# An antibody Fv modeled against the UPF0248 protein ENM72_04795

The surface covered by the binder combines strands, exposed loops and a short helical stretch, with charged side chains set among hydrophobic ones. It belongs to the UPF0248 protein ENM72_04795 of a Desulfurococcaceae archaeon. All structures and binding effects here are computed, and none has been tested by experiment.

Target: MFKVGVLAIKRLENYELIKKIIHTTPAEELGDYVIVVLDRKTISSLKEIKASEITKLMKDRLILGDAVIPLHRVVEIRRRGEVLWRRGA

Starting Fv: VH: EVQLVESGGGLVQPGGSLRLSCAASGFTLLIYDMHWVRQAPGKGLEWVGWIFALVDSSNYADSVKGRFTISADTSKNTAYLQMNSLRAEDTAVYYCARDLDDYNSSGYFVLSFAYWGQGTLVTVSS VL: DIQMTQSPSSLSASVGDRVTITCRASQDIIKQVAWYQQKPGKAPKLLIYSASRLQSGVPSRFSGSGSGTDFTLTISSLQPEDFATYYCQQGFDSVYTFGQGTKVEIK

Numbering runs sequentially along each chain. HC and LC mark the binder's heavy and light chains, and unprefixed residues belong to the target. Initially, HC covers L38 to K41 and A67 to R73, while LC lies over M58 to V68. Each mutant is compared with the working design, which it replaces only if it ranks better.

1. HC F52→V replaces a CDR-H2 ring lying against target L38, H72 and R73, while HC L111→Y alters a CDR-H3 contact with V68. The mutant ranks worse. The valine reaches only H72, and the tyrosine shifts to P70. Lost hydrophobic coverage is a plausible cause, though either swap could be responsible.

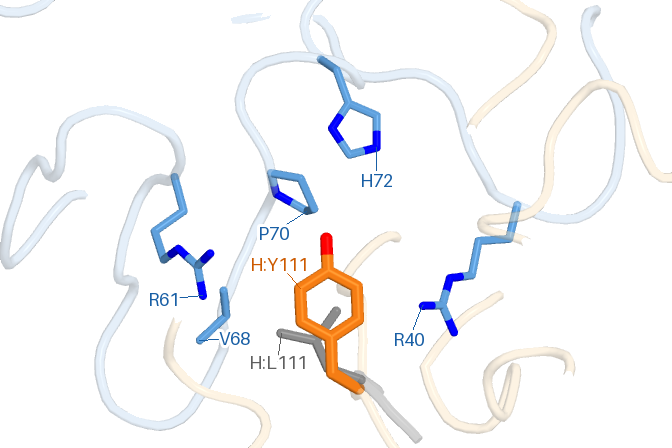
HC L111→Y near target V68 and P70, with the old side chain gray, the new one orange and target residues blue. Dashes in these pictures mark polar contacts in a single prediction; a bond that most other predictions lack is treated as absent in the text.

2. HC G107→N changes a CDR-H3 glycine that grazes target A67, and LC I30→W enlarges a CDR-L1 residue resting on D66. This is a far poorer predicted binder, with no reliable docking arrangement. Both swaps add bulk near the same target turn, which may lack room for it.

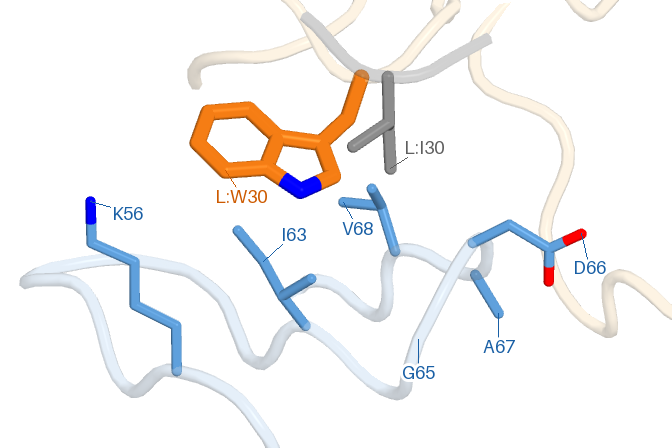
LC I30→W beside target G65, D66 and A67.

3. In CDR-H3, HC D101→G removes an acid that only brushes target K41, and HC F109→I replaces a ring packed against I69, P70 and R73. The ranking is essentially unchanged. The glycine lies loosely near R40 and K41, and the isoleucine near R40 and V68. The ring seems dispensable in this background, unless the swaps offset each other.

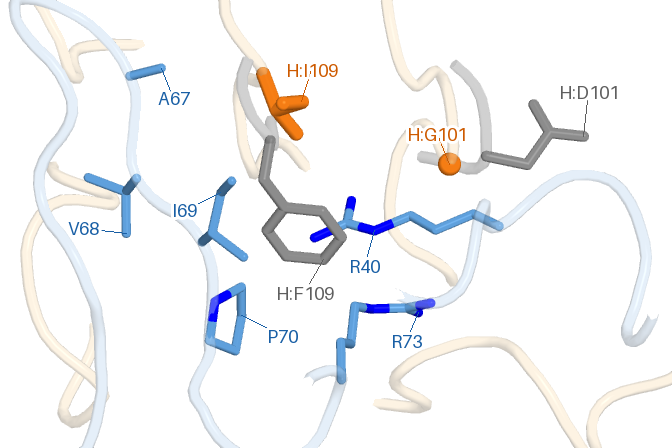
HC F109→I and HC D101→G with target R40, I69, P70 and R73.

4. HC I31→D alters a CDR-H1 residue that packs against target R40 and hydrogen-bonds to it through the backbone. By the score, the mutant is about level. The aspartate makes only glancing contact, and HC Y103 leaves D39. Placing an acid near an arginine evidently does not guarantee a salt bridge.

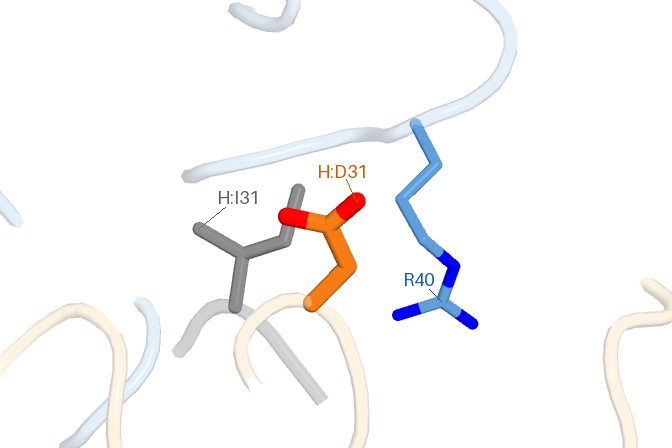
HC I31→D next to target R40.

5. HC F52→E puts a charge in place of the ring covering target L38, H72 and R73. The mutant is far inferior by the score and cannot be placed with confidence. Despite the nearby arginine, the site probably needs a broad nonpolar surface, which the earlier valine also fails to supply.

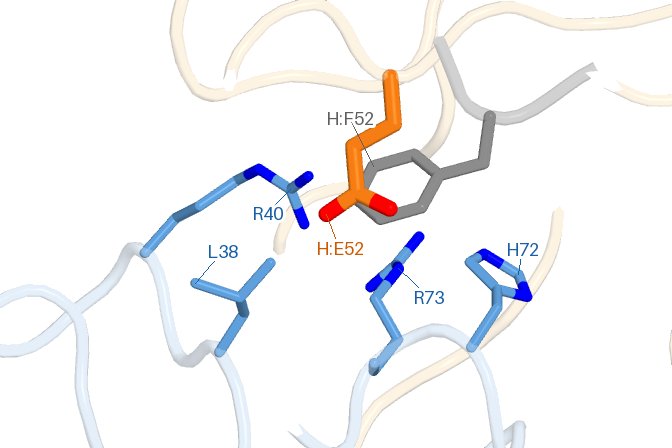
HC F52→E among target L38, H72 and R73.

6. In CDR-L3, LC D93→S changes a residue whose backbone bonds to target R61, and LC S94→R replaces a serine that nestles against D60 and hydrogen-bonds to it. The pair ranks far worse, yielding no dependable complex. Arginine could in principle pair with D60, but it may be too large here, and the added positive charge may repel R61.

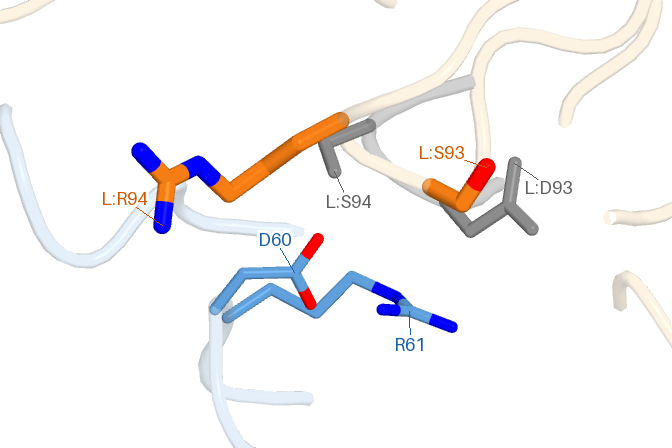
LC S94→R and LC D93→S facing target D60 and R61.

7. HC D33→T removes the CDR-H1 acid that hydrogen-bonds to target H72 and forms a salt bridge with R73, while HC L111→V shortens the contact with V68. Predicted binding is far poorer, and the docking becomes uncertain. Losing the carboxylate beside this basic helix is a likely cause, although the valine may contribute.

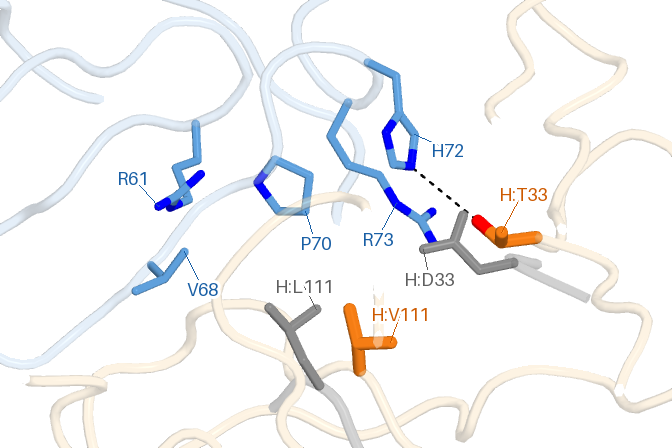
HC D33→T and HC L111→V with target V68, H72 and R73.

8. LC G91→S adds a small side chain to a CDR-L3 residue whose backbone bonds to target R61. The mutant ranks far better and becomes the working design. The serine itself makes only light contact with R61 and V68, which does not explain the gain. It may instead restrain a loop that glycine leaves flexible.

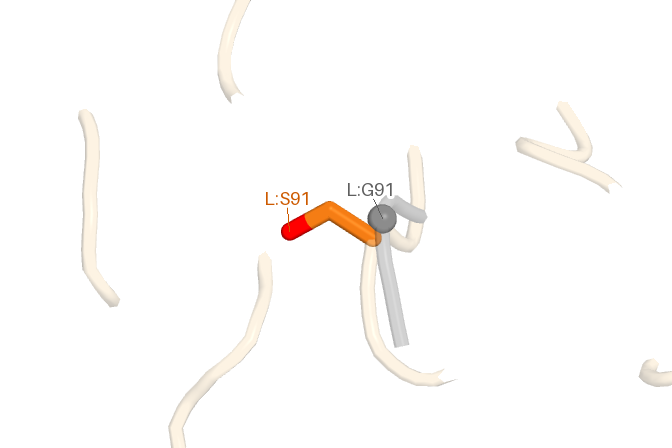
LC G91→S, with no target residue near enough to be drawn.

9. HC F109→W enlarges a ring that now contacts target V37, L38, D39, I69 and P70, and LC Y96→Q removes a CDR-L3 tyrosine hydrogen-bonded to R61. The result is far inferior by the score. Tryptophan gains K47 but gives up D39 and P70, the glutamine makes no lasting contact, and LC K31 loses its salt bridge to D66. Either swap may unsettle the fit.

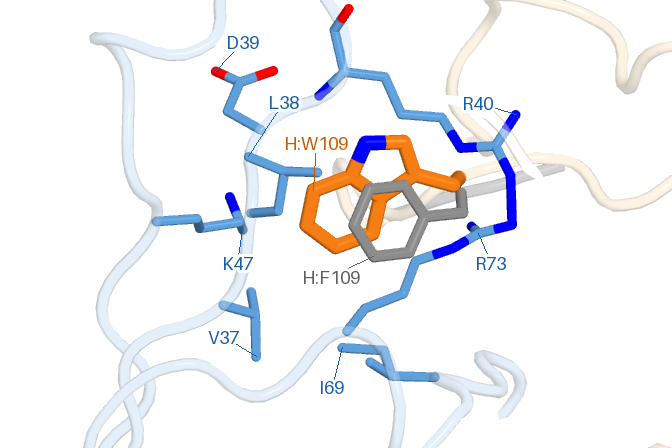
HC F109→W near target V37, L38, K47 and I69.

10. HC F109→K places a charge in that same largely hydrophobic patch, around target V37, I69 and P70. It makes a far poorer predicted binder, without a trustworthy bound structure. Since isoleucine was tolerated earlier, the likely problem is burying a positive charge near R40 and R73.

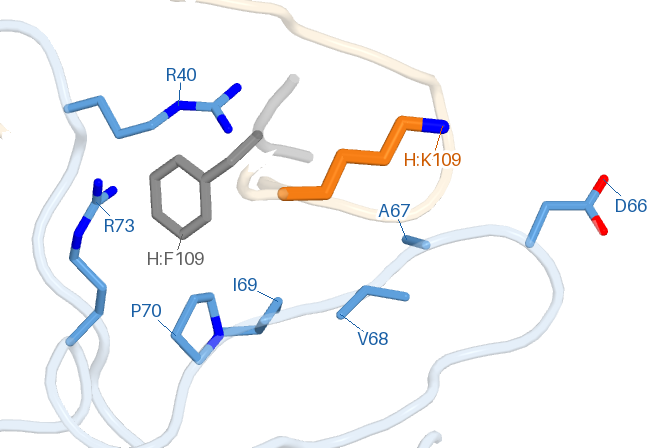
HC F109→K with target R40, I69, P70 and R73.

11. HC S57→I enlarges a CDR-H2 contact with target H72, and HC F109→M replaces the ring over V37, I69 and P70 with a flexible chain. The mutant ranks far worse. Isoleucine still meets H72, but methionine packs only against R73, and neighboring CDR-H3 contacts with D39 and I49 disappear. The loop may be less well seated, though neither swap is isolated.

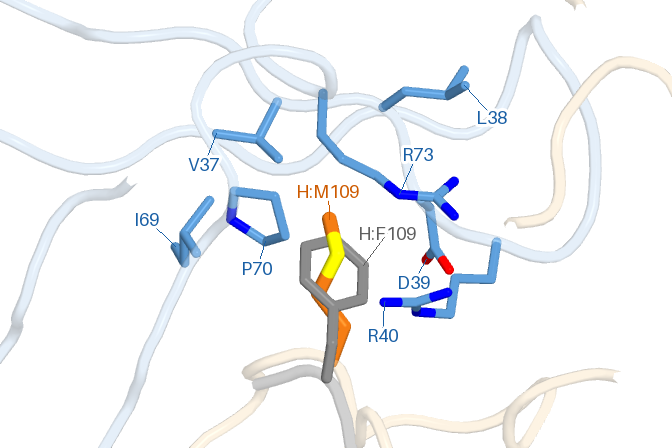
HC F109→M near target I69, P70 and R73.

12. LC F92→I changes a CDR-L3 residue that covers target M58 and I63 and bonds to R61 through its backbone. Predicted binding stays about the same. Isoleucine loses I63 but keeps M58 and the backbone bond, suggesting that a smaller hydrophobic group suffices.

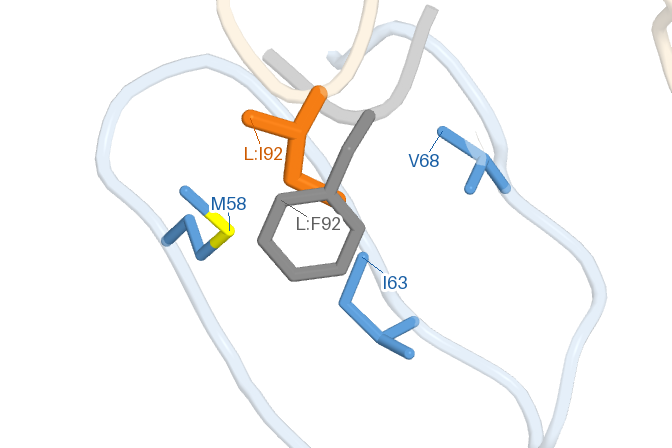
LC F92→I beside target M58 and I63.

13. HC W50→F shrinks a CDR-H2 ring lying on target H72, and LC S91→N enlarges the serine close to R61 and V68. This mutant is inferior by the score. Phenylalanine retains H72, while asparagine just skims R61. Such modest contact changes do not reveal which swap is costly.

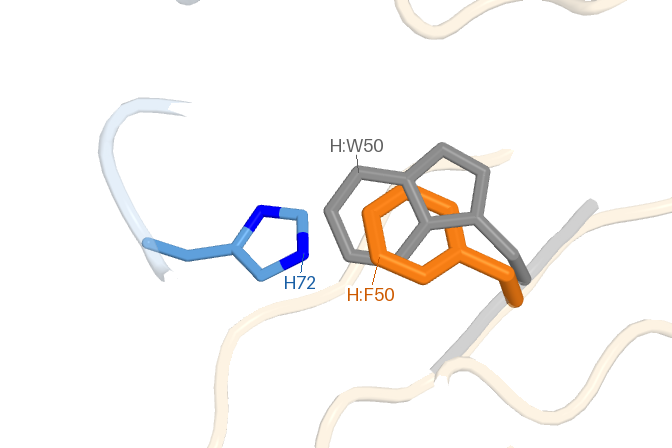
HC W50→F against target H72.

14. HC D33→S removes the acid engaging target H72 and R73, and HC D56→S changes a CDR-H2 residue with no persistent target contact. The mutant ranks far worse, and no convincing complex emerges. The parallel with the earlier threonine points to the carboxylate at HC 33, although both mutants carry a second swap.

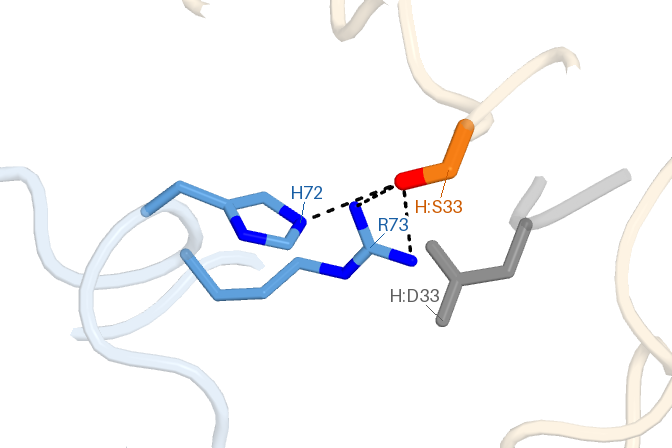
HC D33→S with target H72 and R73.

15. HC V55→T adds a hydroxyl to a CDR-H2 contact with target R87, and HC L100→T changes a CDR-H3 residue that has no stable partner. The outcome is a better predicted binder, and both swaps enter the working design. HC T55 keeps R87, HC T100 grazes R40, and HC I31 gains T42, I43 and a backbone bond to R73. HC D33 and HC D99 lose their salt bridges to R73, so the gain may reflect a broader reseating of the loops.

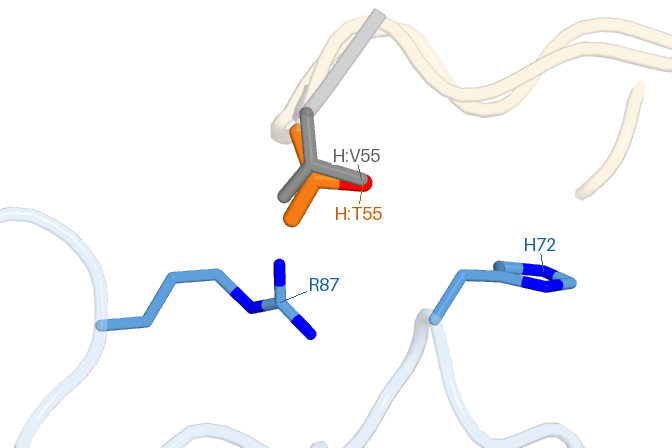
HC V55→T near target H72 and R87.

16. LC S91→A removes the hydroxyl from a residue whose backbone now bonds to target R61. The mutant ranks worse. That bond is lost, as is the contact between HC L111 and V68, although HC D33 regains its salt bridge. With glycine and alanine both inferior, the serine hydroxyl probably helps organize the loop.

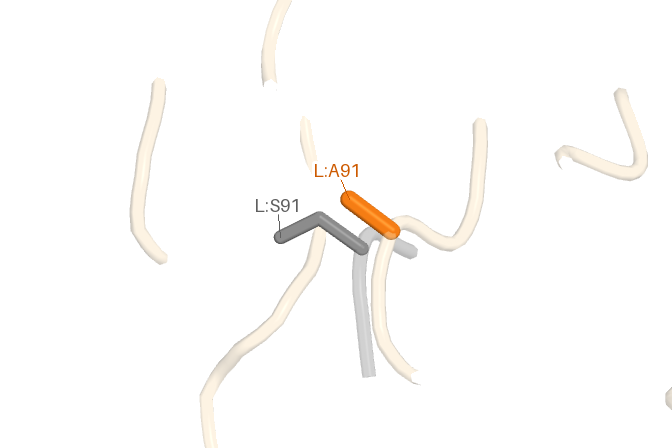
LC S91→A, with no target residue within drawing range.

17. HC D33→E lengthens the acid hydrogen-bonded to target H72, and HC L54→F enlarges a CDR-H2 contact with L38. The mutant is superior by the score, and both swaps are kept. Glutamate retains the hydrogen bond, packs against H72 and restores the salt bridge to R73, while phenylalanine spans L38 and I43. Longer reach may help at both sites, but their contributions cannot be separated.

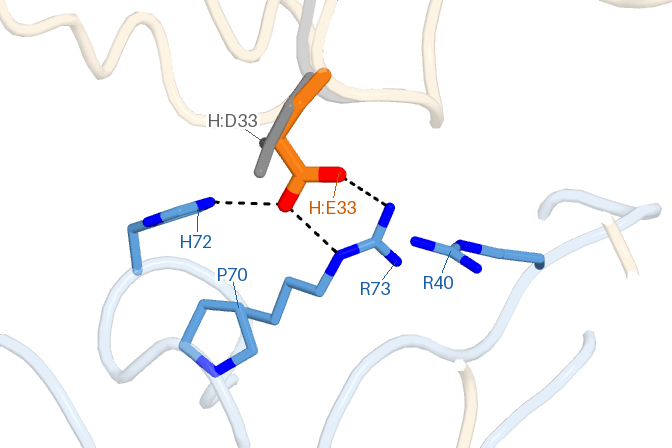
HC D33→E with target H72 and R73.

This last mutant is the best design overall. It carries LC G91→S together with HC D33→E, HC L54→F, HC V55→T and HC L100→T, ranks far better than the start, and has a confidently predicted interface.

Final Fv: VH: EVQLVESGGGLVQPGGSLRLSCAASGFTLLIYEMHWVRQAPGKGLEWVGWIFAFTDSSNYADSVKGRFTISADTSKNTAYLQMNSLRAEDTAVYYCARDTDDYNSSGYFVLSFAYWGQGTLVTVSS VL: DIQMTQSPSSLSASVGDRVTITCRASQDIIKQVAWYQQKPGKAPKLLIYSASRLQSGVPSRFSGSGSGTDFTLTISSLQPEDFATYYCQQSFDSVYTFGQGTKVEIK

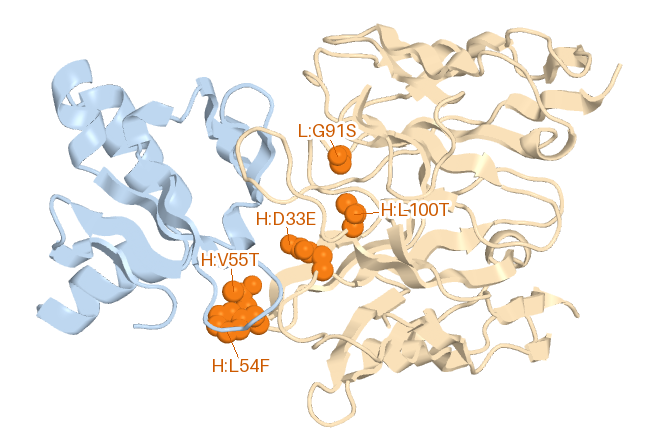
The final complex, with the target pale blue, the binder pale orange and changed side chains as orange spheres.

On this target, the predictions favor an acid at HC 33 facing H72 and R73, flanked by aromatic rings at HC 50 and HC 52. Phenylalanine at HC 54 suits L38 and I43, and HC 109 favors a nonpolar group against I69 and P70, with phenylalanine the best-supported choice. Threonines at HC 55 and HC 100 are favored as a pair. Along target M58 to R61, the preference is for serine at LC 91, a hydrophobic residue at LC 92, and the original polar residues at LC 93, LC 94 and LC 96. The predictions argue against charges at HC 52 or HC 109 and, less certainly because the swaps were paired, against losing the acid at HC 33 or adding bulk near target D60 and D66.